Fitting a Helical Minibinder to a Plant NYN Domain

An exposed helix with greasy side chains set among charged ones poses an awkward chemical problem: a partner must cover the hydrocarbon while leaving the charges either paired or in water. Such a surface was the site here, on an NYN domain-containing protein from the flowering plant group Pentapetalae. The sequence used may represent a single domain of that protein.

Target sequence: MAEAPYMTAKTSVWWDIESCQIPRGFDAYGIAQNIGSALEKMNYCGPISIYAYGDVSRIPPTIQHALYSTGIALNHVPAGVKDASDKKILVDMLLRAVDIPAPATFMLISGDIDFSNALQQLRVRRYNIIFAQPQEGSALLVHAARTVWLWTSPLSWRKPSHTKRKLTTCFQ

The starting minibinder, 80 residues long: SDEAEAAKRSRLDLVRLAFDIADERDKGSDDRAERRKIYRDLWESLKRLASDGDFDSPEVRRERDAIFRKFERKFLEDLA

The two are predicted to dock like this:
Amino acid sequence: MAEAPYMTAKTSVWWDIESCQIPRGFDAYGIAQNIGSALEKMNYCGPISIYAYGDVSRIPPTIQHALYSTGIALNHVPAGVKDASDKKILVDMLLRAVDIPAPATFMLISGDIDFSNALQQLRVRRYNIIFAQPQEGSALLVHAARTVWLWTSPLSWRKPSHTKRKLTTCFQ
Amino acid sequence: SDEAEAAKRSRLDLVRLAFDIADERDKGSDDRAERRKIYRDLWESLKRLASDGDFDSPEVRRERDAIFRKFERKFLEDLA
């Protein structure tokens, strides 16, 4: 659940499509709404911006259109370049923090990661970090993030287990 | 004021961290064209930050100028 300074703060969502792929058969027109609904259920009710990253040449045009028409900005990152999306997302997040003063929330949707130093630097500056992963992530990412969600099929995200208070499903 | 200077220093530190991440070359193959796009974004962000107002402390001005020279060199090298 969001603490008071973050309840109305801007939430910026940074989505690595390569490591957190759209589930087979899922309606891409519903992704932005599901992310927004999951955020609202956790009391993140401020304005939302969603940035997606992936190789545009490998994303079907119908999916590109669905993302565009629902307000998700798609940024090209060439496939086959190791860690290229990680670098691009991380740099873009840090440069957004230069322009967006805290308190603000950054939600990172990624399964692949050397983000831990950058996330710690954002945390010490009072940026709130939500991390959604395709599976349980590394211990370093869990320590850097305030809240960890499972992306396991985000559209049927699992409820958090009571035995792991840091894990939150985005549901349904 | 001390609060204004601390805020400028904190923003400069974020730009420096972004530069260090972009300049990291130890993670396998590195797409030079894509890295060049990242440096362009960093350069433009640094230019915007540098034009936002006076840096009152000599210490903060030196840091800004050092970052600016480092980015300028990298930006020009990757454009060549």

All structures and binding outcomes described here were predicted by computation, and none came from an assay.

The target presented Leu90, Val91, Leu94, Leu95, Ala97 and Val98 along one helix, among Lys87, Lys88, Asp92 and Asp99, with Gln121 and Arg125 on another helix nearby. The binder met this surface mainly with its first two helices. A script chose the substitutions, and each design was compared with the parent sequence, the best obtained up to that point. Below, substituted residues always belong to the binder.

Design 1 combined Arg11→Lys and Leu14→Asn in the first helix. Arg11 had rested on the target's Val98 and hydrogen-bonded to its backbone, while Leu14 had lain against the target's Ala97, Val98 and Arg125. The pair was expected to reduce affinity sharply, and no reliable binding arrangement emerged. Lysine keeps the charge but lacks arginine's reach, and asparagine puts a polar amide where hydrocarbon had been; either could have contributed.

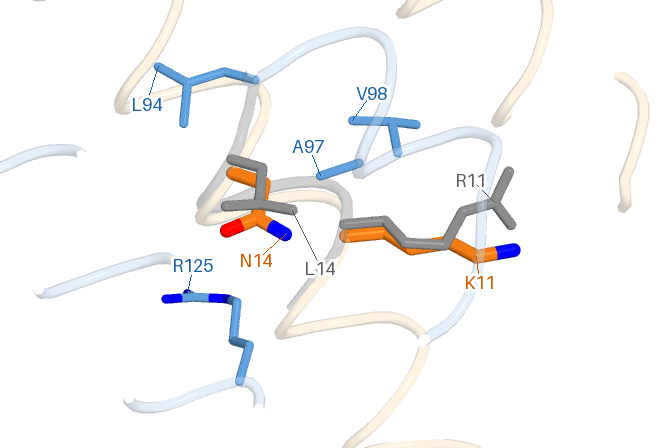
Leu14→Asn and Arg11→Lys, laid onto the earlier pose near target Leu94, Ala97, Val98 and Arg125, with old side chains gray, new ones orange and target residues blue. Here and below, any dashes link polar atoms that lie close in one sampled model; the text counts only contacts that most of the models share.

Design 2 paired Leu14→Trp, at the same contact with target Ala97, Val98 and Arg125, with Ser29→Glu, in a loop that had no steady hold on the target. Again a large reduction in affinity was expected, and the binder could not be placed with confidence. The bulky indole was the likelier cause, suggesting that position 14 needed a suitable size as well as nonpolar character.

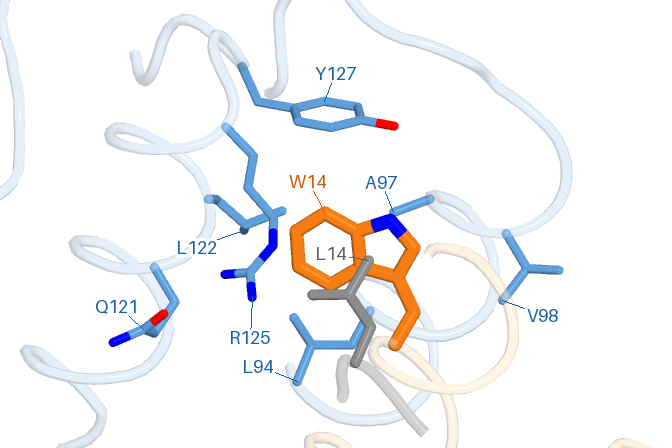
Leu14→Trp among target residues including Ala97, Val98, Arg125 and Tyr127.

In design 3, Ile21→Met altered a first-helix contact with the target's Leu90, and Ser29→Ala changed the same loop residue. This design was expected to reduce affinity greatly, and its placement was uncertain. Flexible methionine may have fitted less snugly than branched isoleucine, although both designs that replaced Ser29 had lost ground, so a role for the loop could not be excluded.

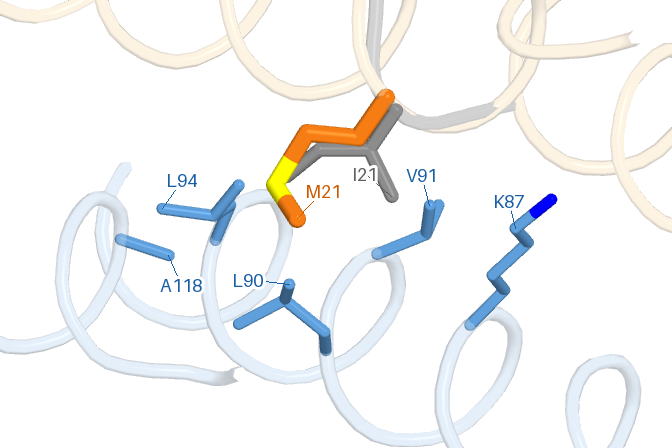
Ile21→Met near target Lys87, Leu90, Val91 and Leu94.

Design 4 carried Arg11→Val, Asp31→Met and Leu42→Val. On the target, Arg11 had held Val98, the loop residue Asp31 had touched Val81, and Leu42 in the second helix had covered Val91 and Leu95. Affinity was expected to fall steeply, with no dependable model of the complex. Valine cannot supply arginine's hydrogen bond and is shorter than leucine, but the three effects could not be separated.

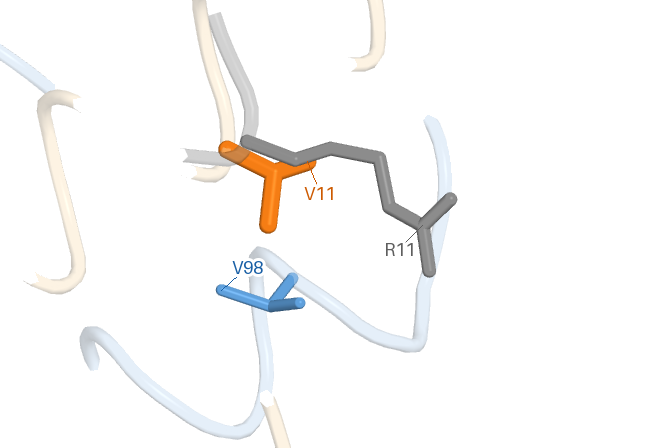
Arg11→Val, laid onto the earlier pose beside target Val98.

Design 5 introduced Ile38→Leu, Asp56→Ser and Asp78→Thr. Ile38, in the second helix, had touched the target's Val91; the aspartates, in a loop and the third helix, had no lasting target contacts. The combination was expected to enhance affinity, and all three substitutions entered the parent sequence. Leu38 reached the target's Lys88 as well as Val91. Elsewhere, binder Leu17 gained target Ala118, while binder Asp13 lost its salt bridge to target Arg125. Leucine's more distant branch point may have improved the fit, though removing two negative charges could also have helped.

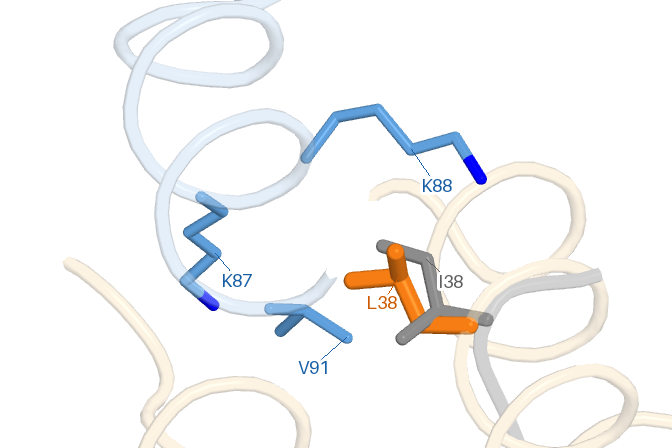
Ile38→Leu beside target Lys87, Lys88 and Val91.

Design 6 made two first-helix substitutions, Val15→Leu and Arg25→Leu. Val15 had only grazed the target's Val98, and Arg25 had found no steady partner. This pair was expected to enhance affinity, and both were carried forward. Leu15 lightly brushed target Leu95 and Val98, while Leu25 settled against target Ala84, Lys87 and Lys88. Binder Glu24 exchanged a backbone hydrogen bond to target Lys87 for packing against it. Lysine has a hydrocarbon stem beneath its charged tip, so leucine could plausibly use a surface that had repelled arginine.

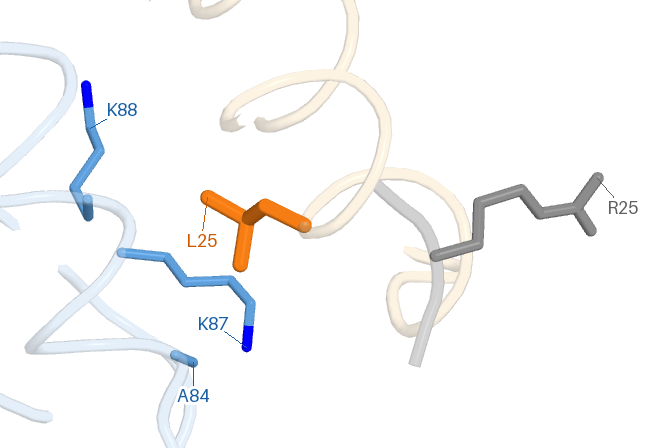
Arg25→Leu near target Ala84, Lys87 and Lys88, with the old binder laid onto the new pose.

Design 7 tested Leu17→His and Glu34→Asn. Leu17, in the first helix, had contacted target Leu94, Ala118 and Gln121, and Glu34, in the second, now lay against target His76. Affinity was expected to remain about the same, so the parent sequence was kept. His17 preserved those contacts, added target Asn117 and hydrogen-bonded to Gln121; Asn34 touched target Pro78. The new bond may merely have repaid the cost of taking a polar group out of water.

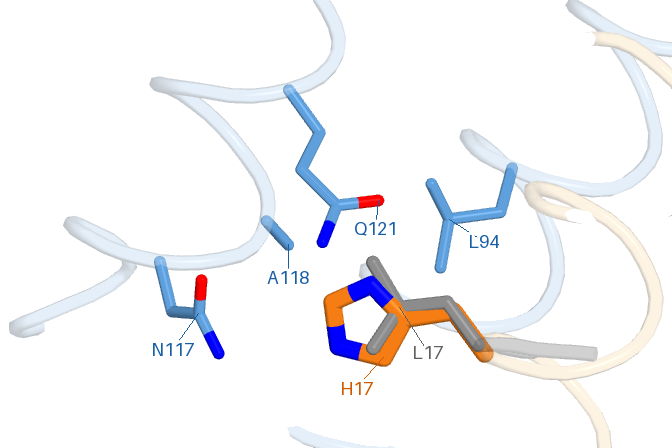
Leu17→His among target Leu94, Asn117, Ala118 and Gln121.

In design 8, Ser10→Ala replaced a hydrogen-bond partner of the target's Arg125, and Ala18→Glu replaced a small side chain resting on the target's Leu94. These first-helix substitutions were expected to reduce affinity severely, leaving no trustworthy bound arrangement. Forcing a larger, charged group against the target's hydrocarbon was probably costly, and losing the serine hydroxyl may have added to the penalty.

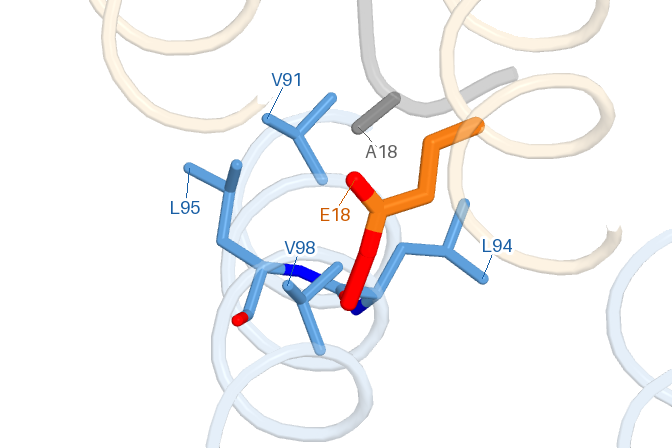
Ala18→Glu facing target Val91, Leu94, Leu95 and Val98.

Design 9 joined Ser10→Gln with Ile21→Arg. Ser10 had bonded to target Arg125, and Ile21 now lay on target Lys87 and Val91. A large reduction in affinity was expected. Gln10 touched Arg125 without the hydrogen bond, and Arg21 contacted Leu90 instead. Binder Asp13 and Leu14 gained contacts, but Leu17, Glu24 and Leu25 each lost one. A long cation near the target's Lys87 may have disturbed the seating of the helix.

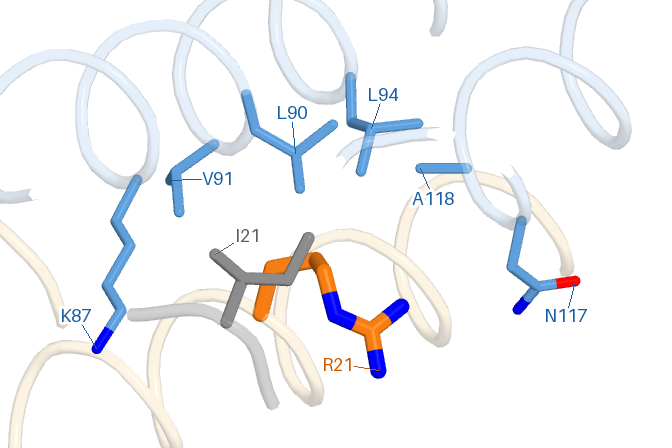
Ile21→Arg near target Lys87, Leu90, Val91 and Leu94.

Design 10 changed the second helix through Glu34→Ile and Ser45→Ala. Glu34 had touched the target's His76, while Ser45 had skimmed its Leu95, Val98 and Asp99. Little change in affinity was expected, and neither substitution was adopted. Ile34 contacted both His76 and Pro78, and Ala45 made only faint contact with Leu95. Either both effects were small or they cancelled.

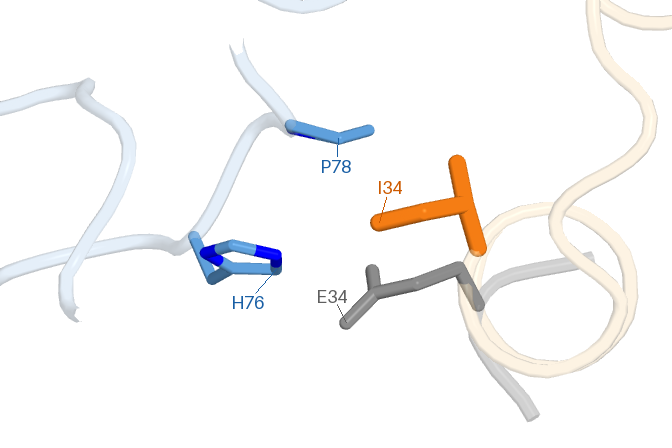
Glu34→Ile beside target His76 and Pro78.

Design 11 brought together Leu25→Gln, at the contact with target Ala84, Lys87 and Lys88, and Ser45→Val, at the light contact with target Leu95, Val98 and Asp99. It was expected to reduce affinity greatly. Gln25 kept only Lys87, and binder Glu24 lost its hold on that residue, although Val45 packed against Leu95 and Val98. The result fitted a preference for hydrocarbon at position 25, but valine, a poor helix former, may have shared the blame.

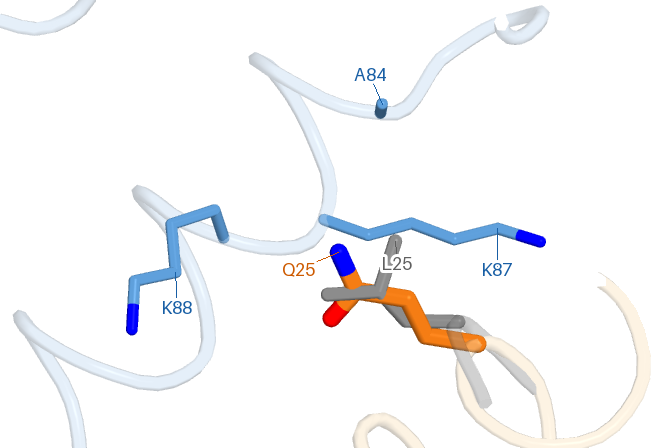
Leu25→Gln near target Ala84, Lys87 and Lys88.

In design 12, Arg11→Glu reversed the charge of the residue bonded to the target's Val98 backbone, and Leu42→Tyr enlarged the one lying on its Leu95. Affinity was expected to drop heavily, and no convincing complex was obtained. A carboxylate cannot donate a hydrogen bond to a backbone carbonyl, and tyrosine may have been too large for the space.

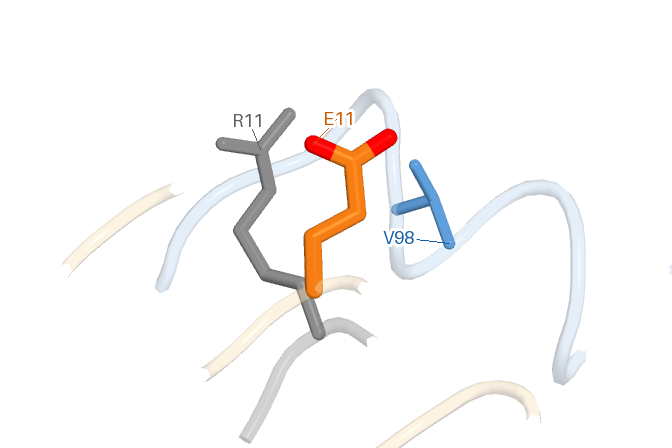
Arg11→Glu beside target Val98.

Design 13 substituted two arginines, Arg11→Ala and Arg48→Glu. The first had held target Val98; the second, in the second helix, had formed a salt bridge with target Asp99. This was expected to reduce affinity, though less drastically than the other designs altering Arg11. Ala11 scarcely reached Val98, and Glu48 placed a negative charge near Asp99, both plausible penalties. Because the binder could still be placed, losing Arg11 was probably not the whole explanation for those earlier collapses.

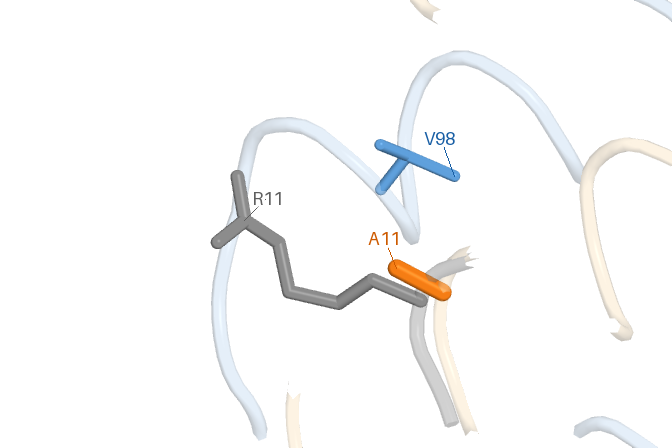
Arg11→Ala beside target Val98.

Design 14 comprised Leu15→Val, Leu17→Ile and Arg48→Tyr. On the target, Leu15 had brushed Leu95 and Val98, Leu17 had contacted Leu94, Ala118 and Gln121, and Arg48 had paired with Asp99. A steep reduction in affinity was expected. Val15 no longer reached Leu95, Ile17 lost Ala118, and Tyr48 only grazed Val98 and Asp99. Binder Ala18 gained Leu95, but Arg11 lost its hydrogen bond. Shorter reach and the missing salt bridge probably acted together.

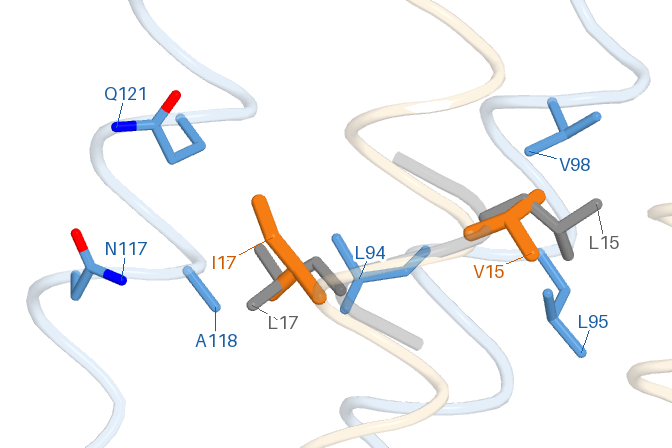
Leu17→Ile and Leu15→Val near target Leu94, Leu95, Val98, Ala118 and Gln121.

Design 15 revisited Glu34→Ile, at the contact with target His76, alongside Phe71→Ile, at a third-helix position with no steady target contact. The pair was expected to enhance affinity, and both joined the parent sequence. Ile34 rested on target Pro78, Ile71 stayed clear of the target, and binder Ala18 gained target Leu95. Since Ile34 had brought no net gain in design 10, the contacts did not fully explain this result; position 71 may have adjusted the binder's own packing.

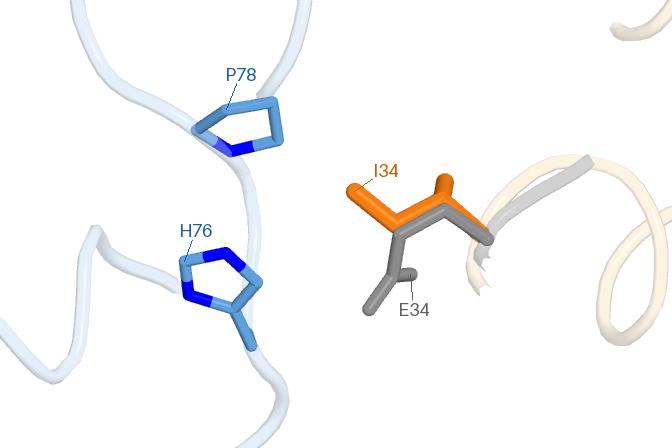
Glu34→Ile near target His76 and Pro78.

Design 16 carried Lys27→Ala, at the end of the first helix, and Ala80→Gln, at the C-terminus. Neither original residue had engaged the target consistently. Affinity was expected to be essentially unchanged, and the parent sequence stood. The replacements also made no steady contacts, as suited positions outside the interface, although binder Arg11 packed on target Val98 again.

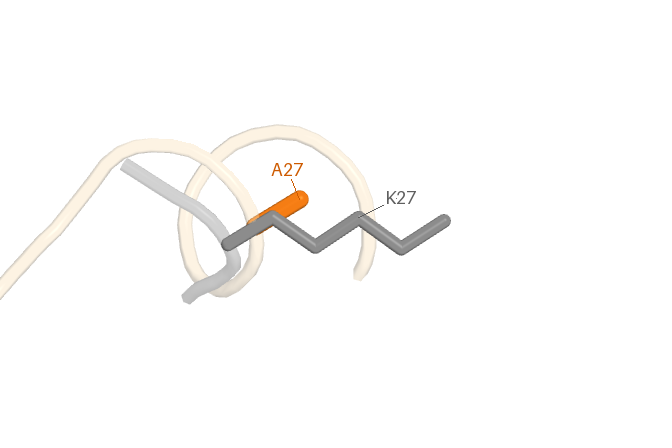
Lys27→Ala, with no target residue close enough to be drawn.

Design 17 combined Ser10→Arg with Asp41→Gly. Ser10 had hydrogen-bonded to target Arg125, and Asp41, in the second helix, had sat near the like charge of target Asp92. The design was expected to reduce affinity sharply. The binder shifted: Arg10 touched target Pro101, Gly41 skimmed target Leu95, and binder Ala18 and Ile21 lost contacts while Asp13 and Leu14 gained some. Repulsion between the arginines, or a helix loosened by glycine, may have outweighed any relief near Asp92.

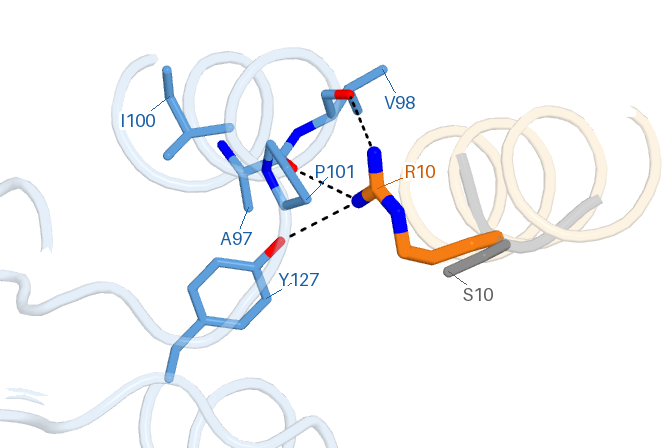
Ser10→Arg near target Val98, Ile100, Pro101 and Tyr127, with the old binder laid onto the new pose.

The best overall was design 15, which had a confidently modelled interface and was expected to enhance affinity greatly over the start. It had accumulated Val15→Leu, Arg25→Leu, Glu34→Ile, Ile38→Leu, Asp56→Ser, Phe71→Ile and Asp78→Thr.

Final sequence: SDEAEAAKRSRLDLLRLAFDIADELDKGSDDRAIRRKLYRDLWESLKRLASDGDFSSPEVRRERDAIFRKIERKFLETLA

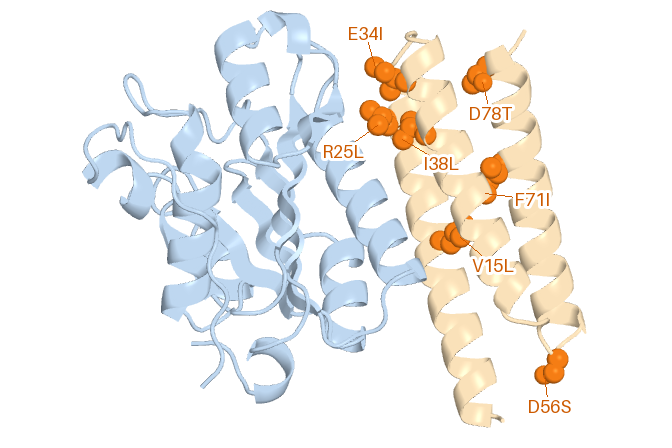
The final complex, with the target pale blue, the binder pale orange and side chains that differ from the start as orange spheres.

For this target, the predictions favored a nonpolar face of carefully sized side chains, though substitutions always came in groups and individual preferences remained inferences. In the binder's first helix, this meant Leu14 against target Ala97 and Arg125, Leu15 against Val98, a small Ala18 over Leu94 and Leu95, Ile21 on Lys87, Leu90 and Val91, and Leu25 on Ala84 and the lysine stems. In the second helix, Leu38 and Leu42 covered target Lys88 and Leu95. Position 17 appeared to accept leucine or histidine, and position 34 tolerated polar and nonpolar residues.

The favored polar contacts lay at one end of this face: binder Ser10 with target Arg125, Arg11 with the Val98 backbone, and Arg48 with Asp99. Binder Asp13's salt bridge to Arg125 seemed dispensable, since it returned only in poorer designs. The predictions argued against replacing those three polar residues, putting charge at positions 18 or 21, introducing large aromatics at 14 or 42, or making positions 14 and 25 polar.